The starting design is a 68-residue minibinder set against TsaE, a tRNA threonylcarbamoyladenosine biosynthesis protein from Planctomycetia. All structures and binding effects here are computed, not measured.

Target sequence: MATVLELADESDTERLGQRLAAELPAGRVVALIGPLGAGKTRLVQAVCRALGVAEDVTSPTFVLVNEYRSGRMPVFHFDAYRLRDDDEFLELGPEEYFAAGGLTFIEWGDRVQRCLPPGVVTIQIEPLEGDGRRVTINGV

Starting binder: DEEYQLGPHWRLVVRRLPAERYPESDPEDVEQAKELLTQIRATPGQKVRSKILVRSRAAAELIRRGLQ

Modelled complex:
């Protein structure tokens, strides 16, 4: 089931994050897809805020995984941009994160789609003019 | 795996990829290690557990020296 939304600004991103935090069950894996600057990290930040995460949520591009454990459930934040192949992703031990009872967000998740579990949620973010974004959510 | 304490609550886990598959030095890997060190220094006080992969011995050594 695909849902298409248009986000006019960062307030809309925040509201989407609140919705995802309320609707996604523990254990769900979310692949975030979109070009650099599309808002993938902003959306993870919004979800984390809605979950009560106290830590500053930052892009994990150079640090391939960040673990945020202070909110209502843990959030595991991956960035697959710099991975060379699926084997490198597997060396991060993603299945332990998938099974840990939290939410897993994978920026550039299309780069590792063959490693993702059944039932993965995909969220594609497409920049529009100005601050606008078109977001396509599949698998919710 | 090696663990580094980067501040009161920031813990970095570094996993060396199998040496059989990766050269002792890889310029891209070394450059990524330098960028990581720059990011760590710019982001003090993080309260997270982070994990990275290191492909080459040169990059692993650079990270080790830069975090000691």
């Amino acid at each position: 089931m695909a849902t298409v939304l248009e986000l006019a600004d960062e307030s809309d991103t925040e509201r989407l994050g609140q919705r995802l935090a309320a609707e996604l069950p523990a254990g769900r894996v979310v692949a975030l897809i979109g070009p650099l600057g599309a808002g993938k990290t902003r959306l993870v930040q919004a979800v984390c805020r809605a979950l009560g995460v106290a830590e500053d949520v930052t892009s994990p591009t150079f640090v391939l995984v960040n673990e945020y454990r202070s909110g209502r459930m843990p959030v595991f934040h991956f960035d697959a941009y710099r991975l060379r192949d699926d084997d490198e992703f597997l060396e991060l031990g993603p299945e332990e994160y998938f099974a840990a009872g939290g939410l897993t967000f994978i920026e550039w998740g299309d780069r590792v789609q063959r490693c993702l579990p059944p039932g993965v949620v995909t969220i594609q973010i497409e920049p529009l003019e100005g601050d606008g974004r078109r977001v396509t959510i599949n698998g919710v | 795996d090696e663990e580094y304490q980067l501040g009161p609550h920031w813990r970095l886990v570094v996993r060396r990829l199998p040496a059989e598959r990766y050269p002792e030095s890889d310029p891209e890997d070394v450059e990524q290690a330098k960028e990581l060190l720059t990011q760590i220094r710019a982001t003090p006080g993080q309260k997270v557990r982070s994990k990275i992969l290191v492909r080459s011995r040169a990059a692993a050594e650079l990270i080790r020296r830069g975090l000691q």

The binder lays its third strand alongside a target strand, with Arg49 and Lys51 pairing through their backbones with the target's Glu67 and Val65. Nearby, binder Leu53 rests on a patch that includes target Leu64 and Leu92. The binder's first helix covers target Phe62 and Val63, while its loops meet a charged stretch of the target running from Arg82 to Glu91. Every edit is made to the binder, and the starting design is the initial running best.

Trial 1 changes arginine 55 to glutamine, and computed binding goes down. From its loop, the arginine forms a salt bridge with target Glu88, hydrogen bonds to the backbone of target Arg82 and lies against target Arg84. With glutamine, the binder has no reliable placement. The long, charged side chain is probably worth more than any repulsion from Arg84 costs.

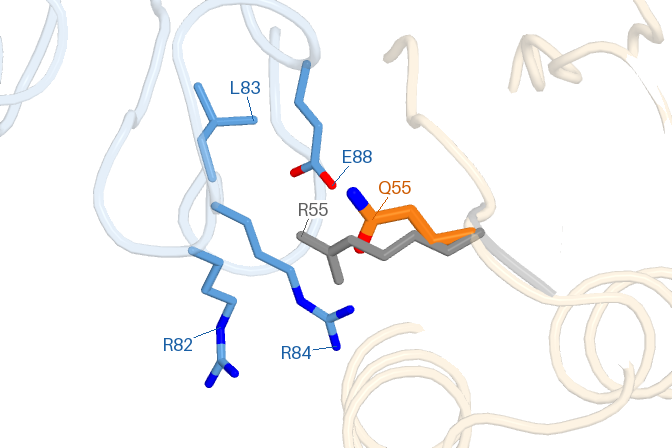
Arginine 55 to glutamine, overlaid on the earlier pose near target Arg82, Arg84 and Glu88, with the old side chain gray, the new one orange and target residues blue. The close-ups each come from a single predicted structure, whose polar contacts are dashed; the text goes by what most predictions agree on, which may be fewer bonds.

Trial 2 combines tyrosine 22 to phenylalanine with arginine 55 to serine. The modelled interface deteriorates. Phenylalanine lacks the hydroxyl needed for the tyrosine's hydrogen bond to target Glu88, and serine only grazes target Arg84 and Glu88. Both loop edits remove a partner of the same carboxylate, a plausible cause that cannot be divided between them.

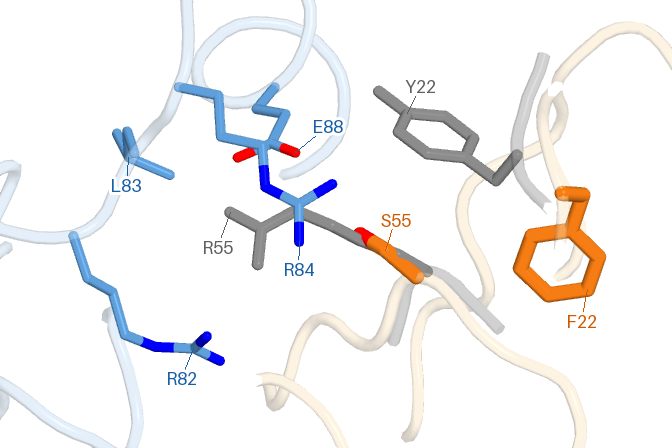
Arginine 55 to serine and tyrosine 22 to phenylalanine, with target Arg82, Arg84 and Glu88.

Trial 3 takes serine 50 to tryptophan and isoleucine 52 to arginine, and the variant is predicted to bind more weakly. On the third strand, the tryptophan keeps a hydrogen bond to target Asn66 and leans on target Val63. The arginine leaves Val63 for target Leu64 and the Phe62 backbone. Binder Leu17 and Tyr22 lose their contacts, so the added bulk may disturb the fit.

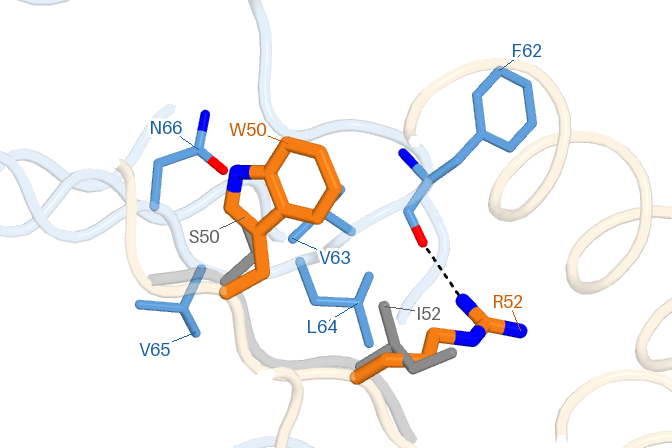
Serine 50 to tryptophan and isoleucine 52 to arginine, along target Phe62 through Asn66.

Trial 4 pairs glutamine 39 to leucine with lysine 51 to arginine. Computed binding stays about level, and neither edit is kept. In the helix, leucine stays on target Phe62 but gives up a hydrogen bond to the backbone of target Ser59. Arginine reproduces the lysine's contacts, including the salt bridge to target Glu96, and adds packing against target Tyr97, to no evident net benefit.

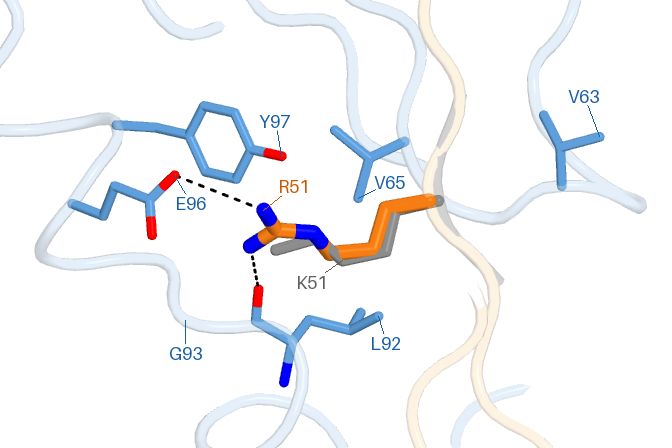
Lysine 51 to arginine, among target Val65, Leu92, Glu96 and Tyr97.

Trial 5, glutamine 32 to aspartate, leaves predicted binding essentially unchanged. This helix position still touches target Arg82 and now forms a salt bridge with it, while binder Leu17 and Tyr22 disengage. Charge pairs often repay little more than the cost of shedding water, which may apply here. The starting design remains the running best.

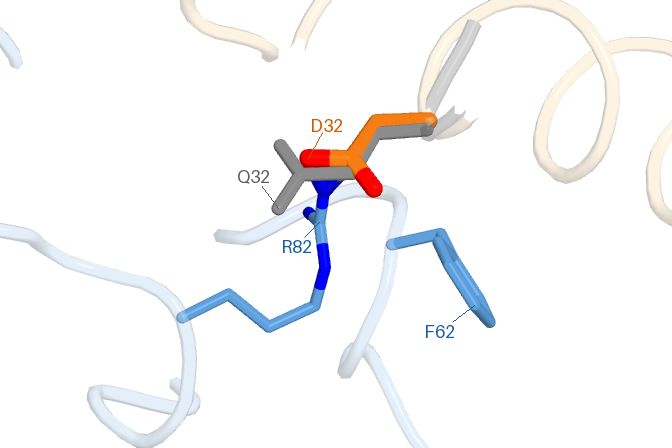
Glutamine 32 to aspartate, beside target Phe62 and Arg82.

Trial 6 changes glutamine 39 to phenylalanine, and computed binding goes up. The hydrogen bond to target Ser59 disappears, and an aromatic ring now meets target Phe62. Ring against ring probably covers this hydrophobic spot better than glutamine does, and perhaps better than the leucine of trial 4, although that came with a second edit. This variant becomes the running best.

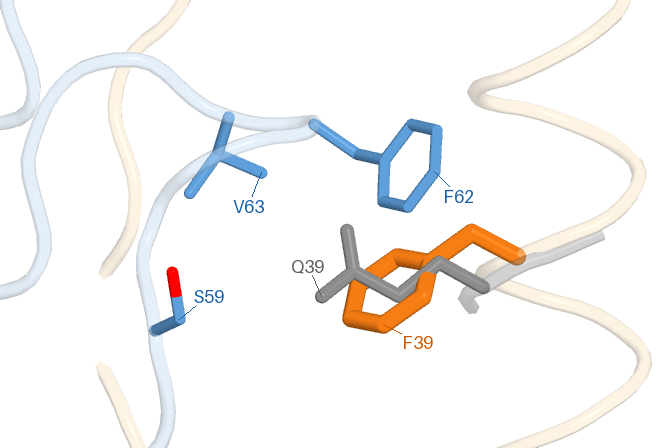
Glutamine 39 to phenylalanine, with target Ser59, Phe62 and Val63.

Trial 7 brings alanine 19 to proline and glutamate 35 to alanine. By the model, the result is less likely to bind. Loop position 19 has no lasting contact with the target in either form. At helix position 35, alanine still touches target Phe62 but loses the salt bridge to target Arg82. That loss is a reasonable suspect, though proline could also alter the loop.

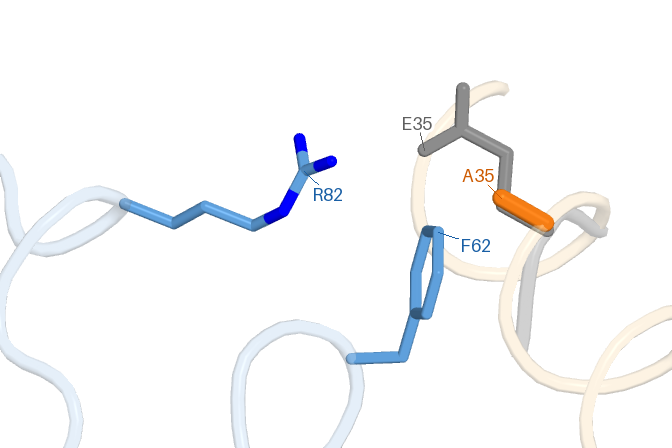
Glutamate 35 to alanine, facing target Phe62 and Arg82.

In trial 8, phenylalanine 39 to serine comes with leucine 53 to isoleucine, and the modelled interface deteriorates. Serine hardly reaches target Phe62, where the ring sat. On the strand, isoleucine keeps the leucine's contacts with target Glu88 and Glu91 and adds target Leu64 and Leu92. Losing the ring plausibly hurts, but the isoleucine may contribute too.

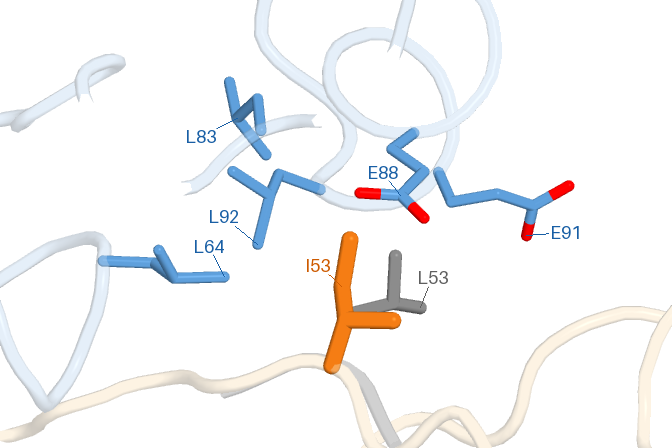
Leucine 53 to isoleucine, amid target Leu64, Glu88, Glu91 and Leu92.

Trial 9 changes leucine 12 to tyrosine and arginine 15 to phenylalanine. Computed binding goes down sharply. Both sit on the second strand, where the leucine only brushes target Val63, while the arginine lies against target Glu91 and hydrogen bonds to its backbone. Neither ring finds a stable partner. Removing a positive donor beside this acidic surface seems costly, though effects on the binder's own fold are possible.

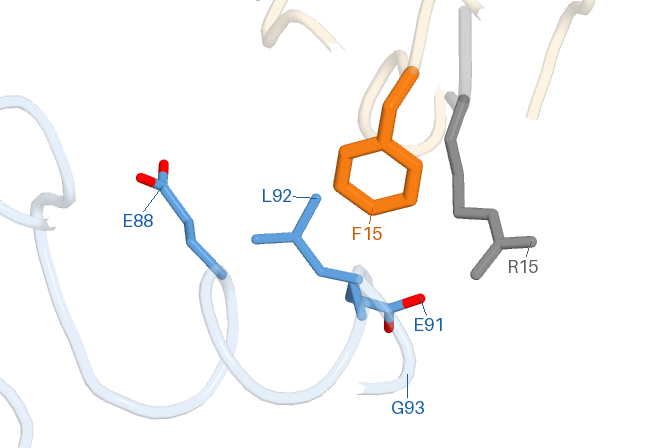
Arginine 15 to phenylalanine, near target Glu88, Glu91 and Leu92.

Trial 10 joins glutamine 32 to tryptophan with glutamate 35 to alanine. Predicted binding holds roughly steady, and the running best stands. The salt bridge from position 35 to target Arg82 is lost again, but tryptophan rests on that arginine and hydrogen bonds to the backbone of target Phe62. Either tryptophan compensates, or the bridge matters less than trial 7 suggests.

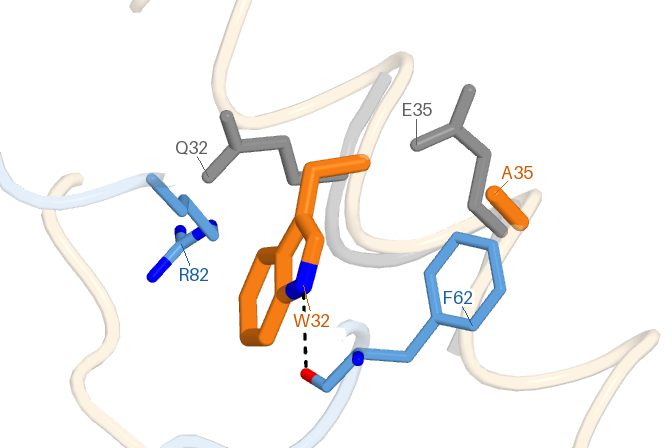
Glutamate 35 to alanine and glutamine 32 to tryptophan, with target Phe62 and Arg82.

Trial 11, glutamate 35 to arginine plus glutamine 46 to glycine, is predicted to bind more weakly. The new arginine retains contact with target Phe62 but puts a positive charge where target Arg82 had an acidic partner. Glycine drops faint contacts with target Asp56 and Thr58. The charge reversal, a looser loop or both could be responsible.

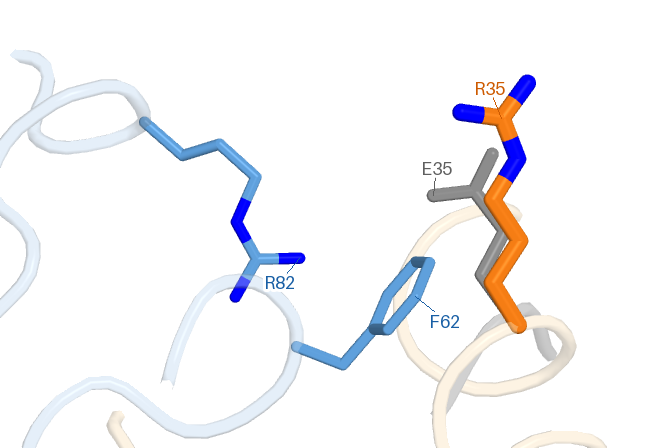
Glutamate 35 to arginine, next to target Phe62 and Arg82.

Trial 12 changes glutamine 32 to histidine and lysine 51 to proline. The design is far less likely to bind, by the model. The lysine makes backbone hydrogen bonds with target Leu64 and Val65 and reaches target Leu92 and Tyr97, while the glutamine touches target Arg82. The variant settles into no dependable position. Proline has no backbone amide hydrogen, so broken strand pairing is the likely explanation, although histidine is not tested alone.

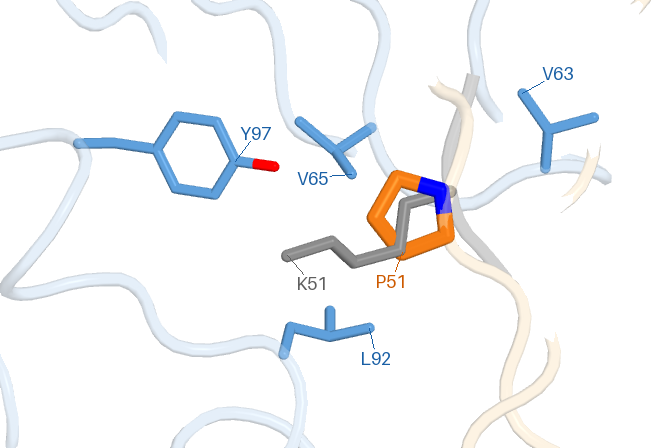
Lysine 51 to proline, with target Val63, Val65, Leu92 and Tyr97.

Trial 13 takes glutamine 46 to isoleucine and leucine 53 to isoleucine, and computed binding goes down. Position 46 still only skims target Asp56 and Thr58. Binder Ile53 again adds target Leu64 and Leu92 to its neighbours, so the contacts do not explain the decline. Taken with trial 8, it hints that branching close to the backbone suits this site poorly.

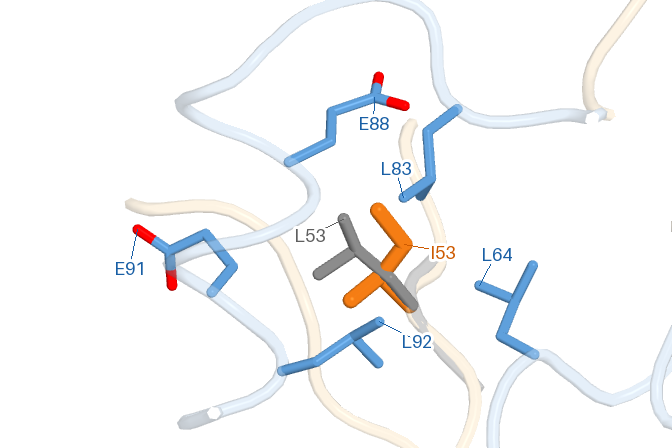
Leucine 53 to isoleucine, against target Leu64, Leu83, Glu88 and Leu92.

Trial 14 combines glutamate 24 to aspartate with isoleucine 52 to alanine. The modelled interface improves. Loop position 24 has no steady partner before or after. Alanine keeps contact with target Val63 and gains a backbone hydrogen bond to it. Binder Leu36 also meets Val63, and binder Leu53 reaches target Leu64, though Lys51 releases target Tyr97. A smaller side chain may let the strands close together, but the edits are not separated. Both pass into the running best.

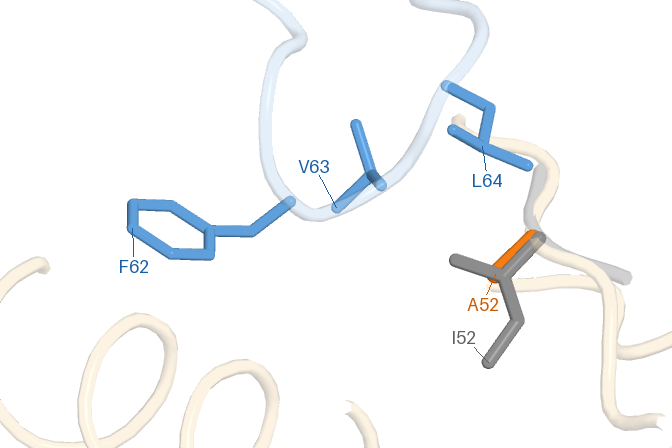
Isoleucine 52 to alanine, beside target Phe62, Val63 and Leu64.

Trial 15 changes arginine 21 to tyrosine and aspartate 26 to leucine, and the variant is predicted to bind much more weakly. The arginine forms salt bridges with target Asp87 and Glu91, and the aspartate with target Arg84. Neither uncharged replacement holds on to the target, which suggests that this loop depends on complementary charges.

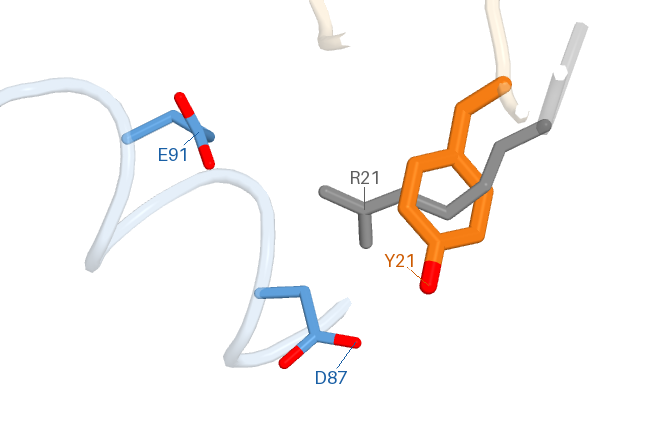
Arginine 21 to tyrosine, near target Asp87 and Glu91.

Trial 16 pairs glutamate 35 to glycine with alanine 52 to methionine. The modelled interface deteriorates severely. The glutamate's hold on target Phe62 and Arg82 and the alanine's pairing with target Val63 give way to an arrangement too uncertain to read. Glycine may destabilize the helix, and methionine may crowd the paired strands.

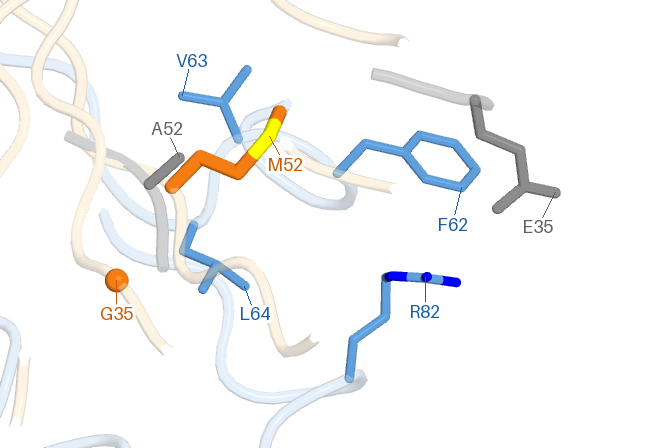
Alanine 52 to methionine and glutamate 35 to glycine, with target Phe62, Val63, Leu64 and Arg82.

The best design overall comes from trial 14 and carries glutamine 39 to phenylalanine, glutamate 24 to aspartate and isoleucine 52 to alanine. Its interface is modelled with confidence, and its computed binding is far better than that of the starting design.

Final binder: DEEYQLGPHWRLVVRRLPAERYPDSDPEDVEQAKELLTFIRATPGQKVRSKALVRSRAAAELIRRGLQ

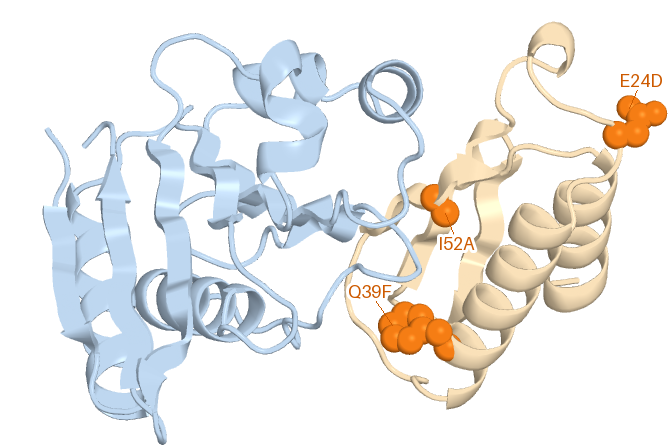
The final complex, with the target pale blue, the binder pale orange and side chains that differ from the start as orange spheres.

Against this target, the predictions favor a binder strand whose backbone pairs with target Glu67, Val65 and Val63 through positions 49, 51 and 52. They prefer small alanine at 52 and leucine at 53, and accept lysine or arginine at 51. On the helix, they favor phenylalanine at 39 beside Leu36, covering target Phe62 and Val63; this is the only gain traced to a single edit. Around that centre they favor matched polar partners: binder Arg15, Arg21 and Arg55 toward the target's Asp87, Glu88 and Glu91 region, binder Tyr22 toward target Glu88, and binder Asp26 and Glu28 toward target Arg84. Binder Glu35 suits target Arg82, though alanine is tolerated there alongside Trp32.

The predictions argue against shortening binder Arg55 to a neutral residue. With less certainty, because the edits come in pairs, they also argue against proline in the pairing strand, bulk at 52, isoleucine at 53, arginine or glycine at 35, and aromatic or aliphatic replacements for the charges at 15, 21 and 26.